The target is the B5 domain of the chloroplastic phenylalanine--tRNA ligase beta subunit from Phaeodactylum tricornutum: KVLKPIVLNYKTIVEILGPIKKRTNEHLIYISPETVTDYLKRLNFKFLFDSSTLNWEVTIPSIRSDDITREIDLIEEVGRLHGFNNFLT

The starting binder is a nanobody of 121 residues: QVQLVETGGGLVQPGGSLRLSCTASGFPLYFFPMHWVRQAPGKGLEWLSGIQPVFDETFYADSVKGRFTISRDNAKNTLYLQMNSLQPDDTAVYFCAKDNDDPGDEDDLYWGQGTQVTVSS

Residues are numbered sequentially along each chain, not by an antibody scheme. Every structure and binding effect described here is predicted by computation, not measured.

The site combines nonpolar, polar and basic patches. In the binder's CDR1, F31 and F32 lie against the target's S32 to E34 stretch, while V54 and F55 of CDR2 meet target Y10, K11 and V14. The acidic CDR3 hydrogen-bonds to target S32 and T35 through D101, and pairs with target R23 through D99 and D107. Each trial edits the incumbent, the best design so far.

What happens when F31Y/F32Y adds a hydroxyl to each of two CDR1 rings?

Result: Predicted binding is about the same, and the incumbent stays. Binder Y31 keeps the phenylalanine's contacts with target P33, E34 and F49. Y32 still rests on target S32 and now hydrogen-bonds to E34. A new hydrogen bond need not bring a net gain, since both partners must give up water to form it.

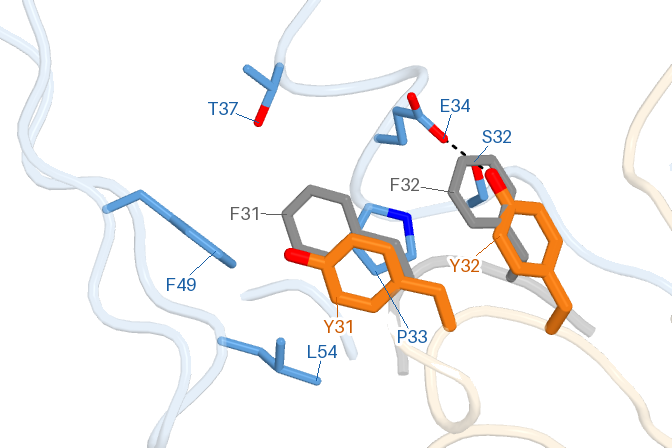
F31Y/F32Y is shown with old side chains in gray, new ones in orange and target residues, including S32, P33, E34 and F49, in blue. Only one of the repeated predictions is pictured each time, with dashes for its possible hydrogen bonds; the description keeps to bonds found in a majority of the models.

How does CDR3 take E106D/D108F, which shortens one acid and turns another into a ring?

Result: The pair is predicted to be neutral and is not kept. Binder E106 holds target R23 through its backbone, whereas D106 forms a salt bridge with it. Position 108 goes from no lasting contact to grazing target H27. The binder also shifts, and its Y30 leaves target S51 and L54, so gains and losses may cancel.

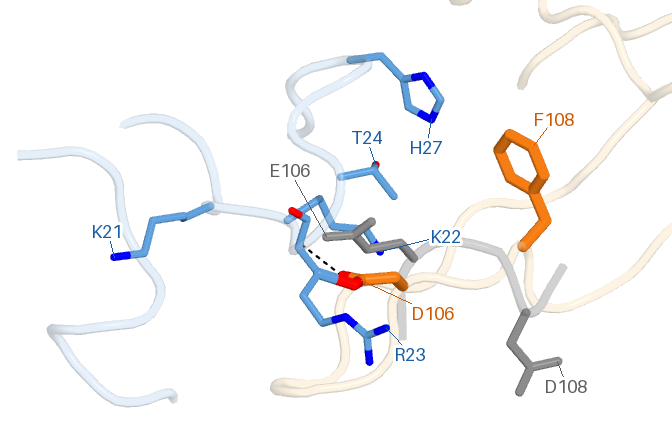
E106D/D108F is drawn with target K21, R23 and H27.

What of F31V/D99Q, which shrinks a CDR1 side chain and neutralizes a CDR3 acid?

Result: Predicted binding is weaker. In the incumbent, F31 covers target P33, E34 and F49, and D99 pairs with target R23. Valine has less reach and glutamine has no charge, but the variant cannot be placed reliably, so either explanation is conjecture.

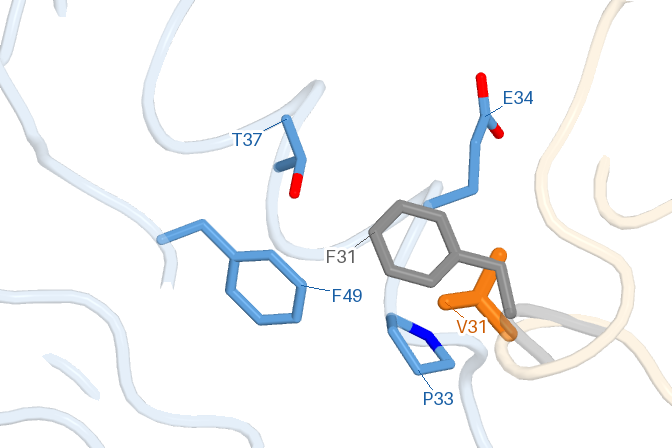
F31V is laid onto the earlier design's pose beside target P33, E34 and F49.

Suppose two CDR3 acids become aromatic, as in D99F/D107W?

Result: This is predicted to destabilize the complex. Both aspartates form salt bridges with target R23, and no dependable structure emerges for their replacements. Removing both charges while adding bulk plausibly suits this basic patch poorly.

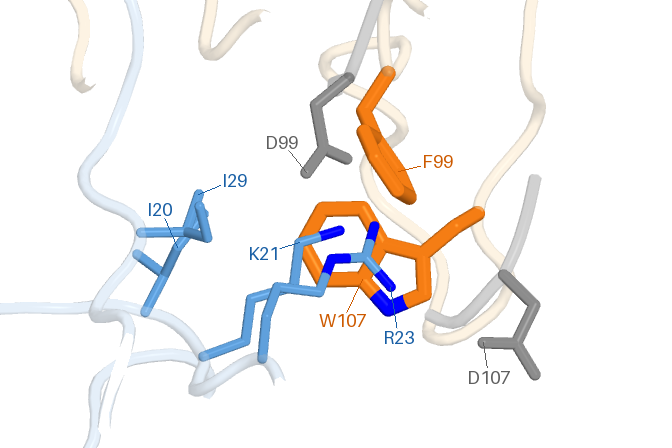
D99F/D107W is superimposed on the earlier design's pose near target K21, R23 and I29.

What do tyrosines do in CDR2 and CDR3, with F55Y/L109Y?

Result: They are predicted to be harmless, and the starting design remains the incumbent. Binder Y55 meets target K11 and V14 just as phenylalanine does, while Y109 leans on target R23, which leucine only brushes. Binder P53 and V54 lose touch with target P33 and K11, respectively, perhaps offsetting that gain.

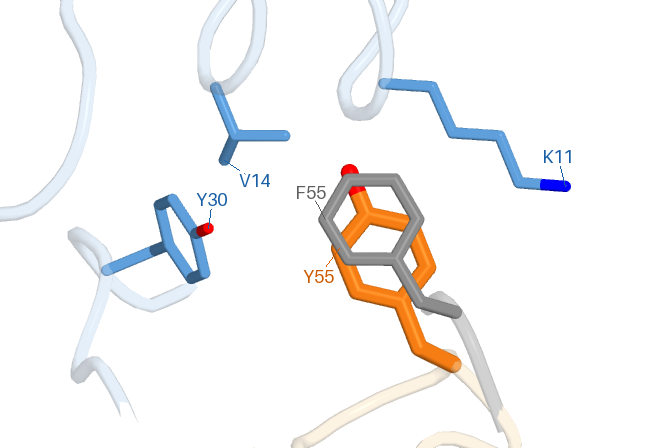
F55Y appears with target K11, V14 and Y30.

What follows from P53N/D99E, which replaces a CDR2 proline and lengthens a CDR3 acid?

Result: Predicted binding is stronger, and both edits enter the incumbent. Binder P53 rests against target P33, whereas N53 hydrogen-bonds to target Y10. E99 retains the salt bridge to target R23, adds one to K21 and lies against I29. The extra methylene probably lets the acid reach both bases, although neither edit is tested alone.

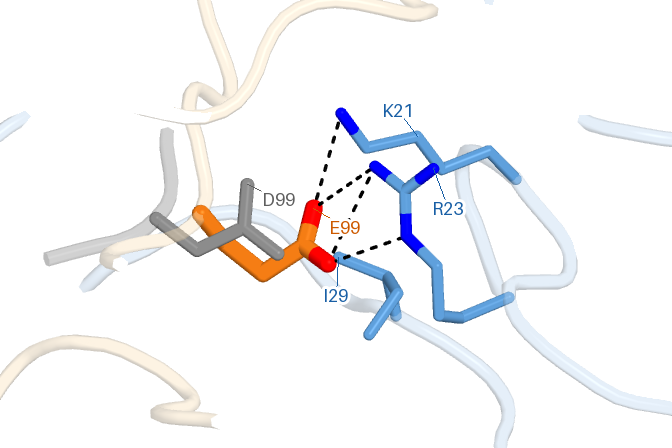
D99E is shown among target K21, R23 and I29.

How does CDR1 fare with polar side chains in place of its phenylalanines, in F31R/F32N?

Result: The edits are predicted to be harmful. Binder R31 still touches target P33, E34 and F49, while N32 exchanges the ring's contacts with target S32 and E34 for a hydrogen bond to E34. Flat, rigid rings may cover this surface better than polar side chains do.

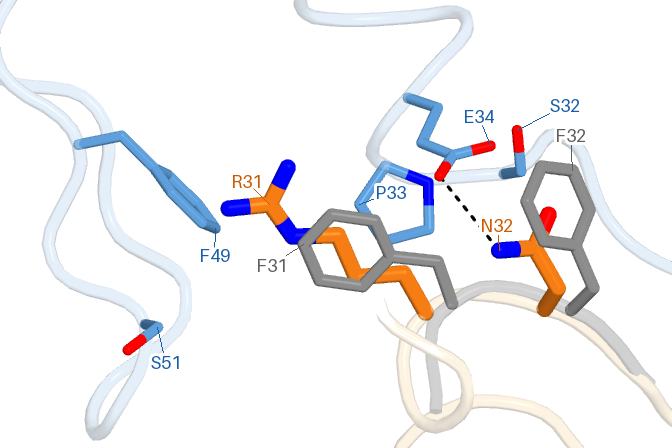
F31R/F32N is drawn beside target S32, P33, E34 and F49.

And F32M/D101S, with a flexible chain in CDR1 and a small alcohol in CDR3?

Result: The complex is predicted to be less stable. Binder M32 keeps the contact with target S32 but loses E34. S101 merely skims target K21, giving up aspartate's hydrogen bonds to T35 and to the side chain and backbone of S32. Binder D102 picks up target T35, apparently without making good the losses.

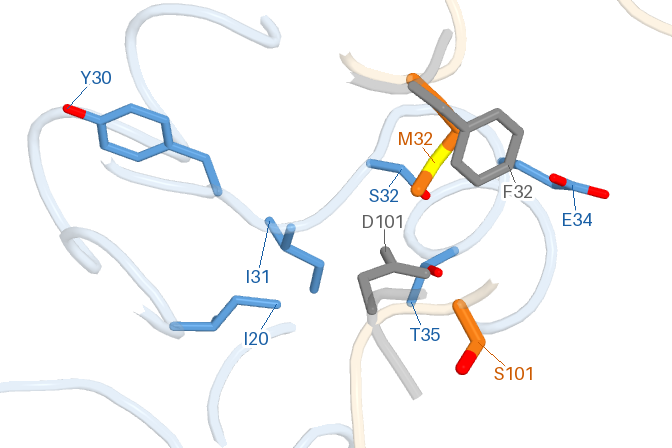
F32M/D101S appears with target S32, E34 and T35.

What happens when F55Y/E99Q adds a hydroxyl in CDR2 and removes a charge in CDR3?

Result: Predicted binding hardly moves, so the incumbent stands. Binder Q99 stays against target I29 without the salt bridges to K21 and R23, and position 55 loses its contact with target Y10. New contacts may compensate: binder V54 reaches target V14 and Y30, and binder Y30 bonds to the backbone of target S51. The charge at 99 thus seems dispensable here, which casts suspicion on valine in the earlier F31V/D99Q.

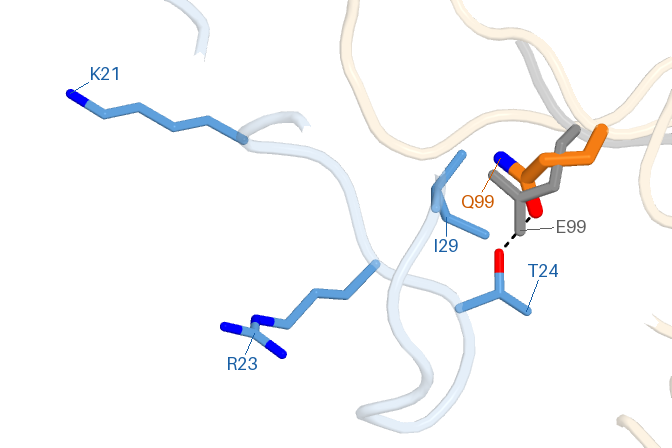
E99Q is shown with target K21, R23 and I29.

What does P33N/N53R do, placing an amide in CDR1 and a long base in CDR2?

Result: Predicted binding is far weaker. The incumbent's P33 sits on target I29, and its N53 bonds to target Y10. Arginine may be too large for that spot, but with no trustworthy placement of the variant, the cause remains open.

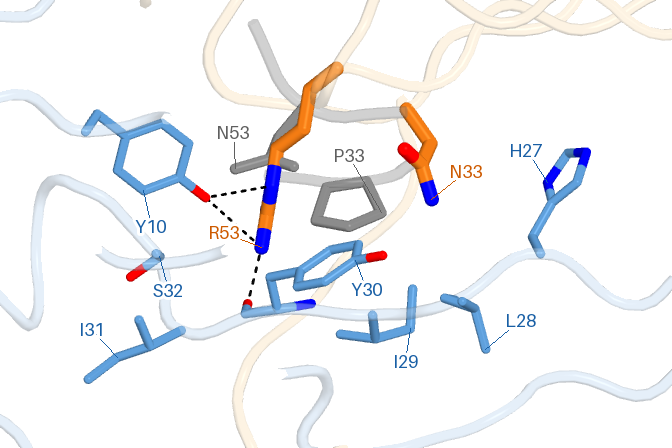
P33N/N53R is drawn near target Y10, I29 and Y30.

How about redistributing charge across CDR2 and CDR3 with N53D/D101K?

Result: This is predicted to destabilize the complex greatly, and the new contacts cannot be assigned. Binder N53 bonds to target Y10, and D101 to target S32 and T35. Lysine's side chain cannot accept hydrogen bonds as aspartate's does, a likely cost, though the new charge at 53 may also contribute.

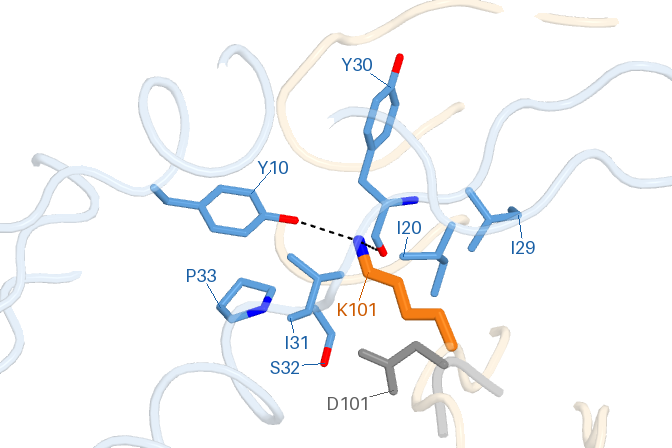
D101K appears with target I20, I31 and S32.

What comes of D102L/E106D, which makes one CDR3 acid nonpolar and shortens another?

Result: The pair is predicted to stabilize the complex and is carried forward. Binder D102 has no persistent partner, and L102 only brushes target T35 and H82. D106 loses glutamate's backbone bond to target K21. Elsewhere, binder F55 gains target V14 and binder P103 gains target N86. The edited residues' own contacts do not explain the improvement, which may come from how the loop settles.

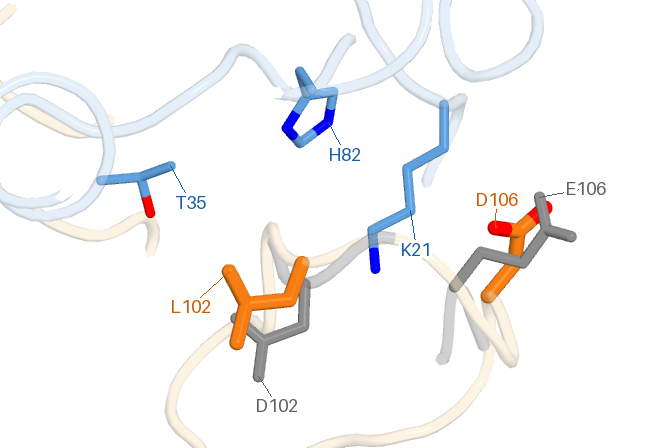
D102L/E106D is shown beside target K21, T35 and H82.

What if branched aliphatic side chains enter CDR1 and CDR3, through F31L/D101V?

Result: The change is predicted to be very harmful. Binder L31 keeps target P33 but no longer reaches F49. V101 lies against target I20, and the hydrogen bonds to S32 and T35 vanish. A nonpolar contact seems a poor substitute for that network, even with a new salt bridge from binder D108 to target K21.

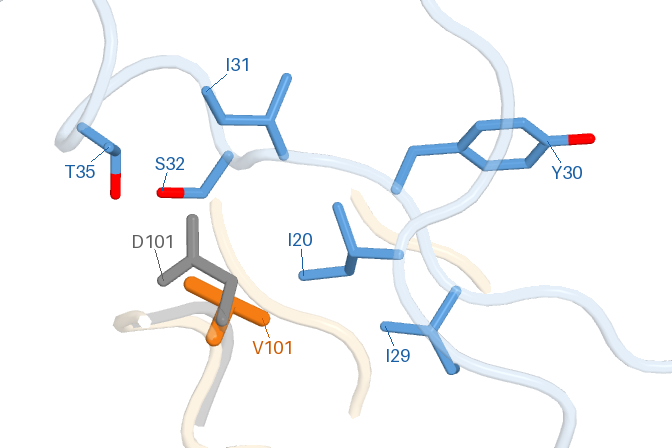
D101V is drawn with target I20, S32 and T35.

And with rings at those same positions, in F31Y/D101H?

Result: Predicted binding is again much weaker, with no reliable arrangement for the variant. The incumbent's F31 touches target P33 and F49, contacts that tyrosine preserves in the first trial. Histidine is therefore the likelier cause, perhaps too bulky to reproduce aspartate's bonds to target S32 and T35.

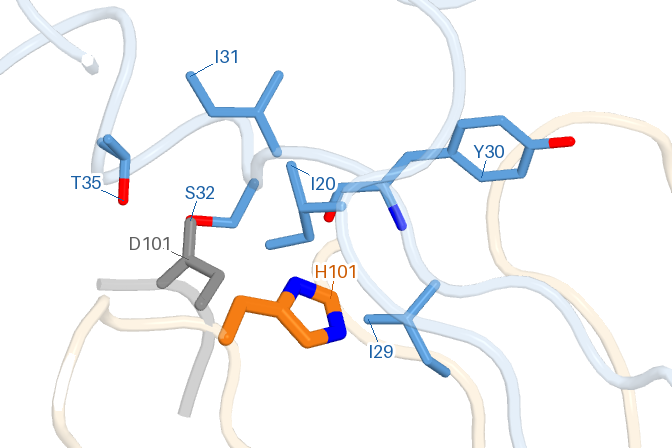
D101H appears among target I31, S32 and T35.

How does the interface respond to larger nonpolar side chains in CDR1 and CDR2, with P33L/F59W?

Result: They are predicted to destabilize the complex. Binder L33 meets target I29 as proline does, while W59 keeps target H27 but loses E26. Binder Q52 also loses its bond to the backbone of target L28, suggesting that added bulk disturbs the fit along this stretch.

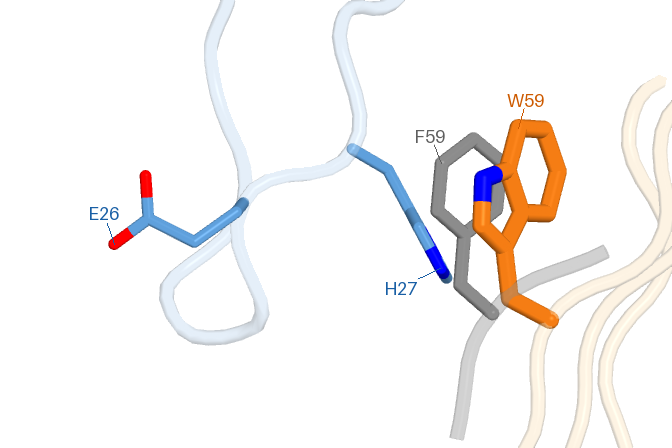
F59W is shown next to target E26 and H27.

What do hydroxyl groups bring to CDR1 and CDR2 in P33S/F55Y?

Result: The edits are predicted to be helpful, and both are kept. Binder S33 touches target I29 more lightly than proline, and the ring at 55 moves from target Y10, K11 and V14 to target Y30. Binder V54 gains target V14 and Y30, while binder Y30 bonds to the backbone of target S51. Those gains also accompany the neutral F55Y/E99Q, so the benefit may depend on serine or on other residues present here, such as E99.

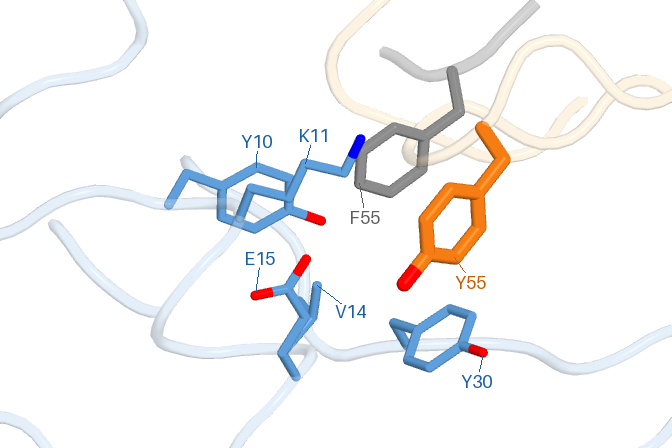
F55Y is drawn with target Y10, K11, V14 and Y30.

The best design overall carries P33S/P53N/F55Y/D99E/D102L/E106D. Its predicted binding is far stronger than the starting design's, with moderate confidence in the modelled interface. Its sequence is: QVQLVETGGGLVQPGGSLRLSCTASGFPLYFFSMHWVRQAPGKGLEWLSGIQNVYDETFYADSVKGRFTISRDNAKNTLYLQMNSLQPDDTAVYFCAKENDLPGDDDDLYWGQGTQVTVSS

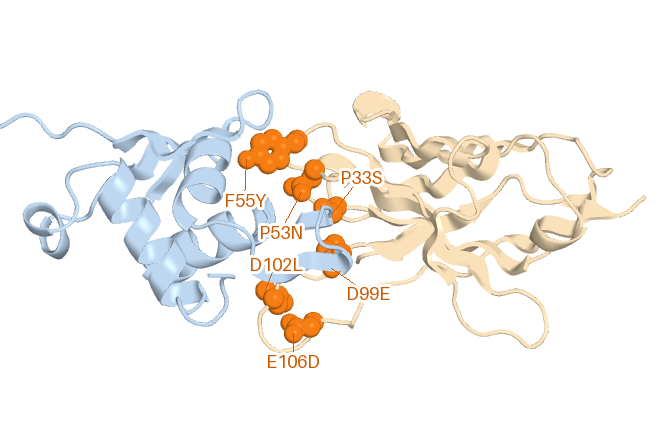
The whole final complex shows the target in pale blue, the binder in pale orange and side chains that differ from the start as orange spheres.

What, then, does this target want from a binder? The predictions favor aspartate at binder position 101, hydrogen-bonded to target S32 and T35. Every replacement fares worse, though always alongside another edit. They also favor aromatic rings at binder positions 31 and 32 to cover target S32, P33, E34 and F49, with tyrosine doing about as well as phenylalanine.

Around target K21 and R23, the favored binder offers the acids E99 and D107 and backbone bonds from N100 and D106, although glutamine at 99 can be tolerated. In CDR2, it uses the amides Q52 and N53 for hydrogen bonds, and V54, Y55 and F59 for close packing. Serine at 33 and leucine at 102 belong to favored pairs, but their own contributions are unresolved.

The predictions argue against combinations that replace D101, strip the rings from 31 or 32, turn both 99 and 107 aromatic, or add bulk at 33 together with 53 or 59.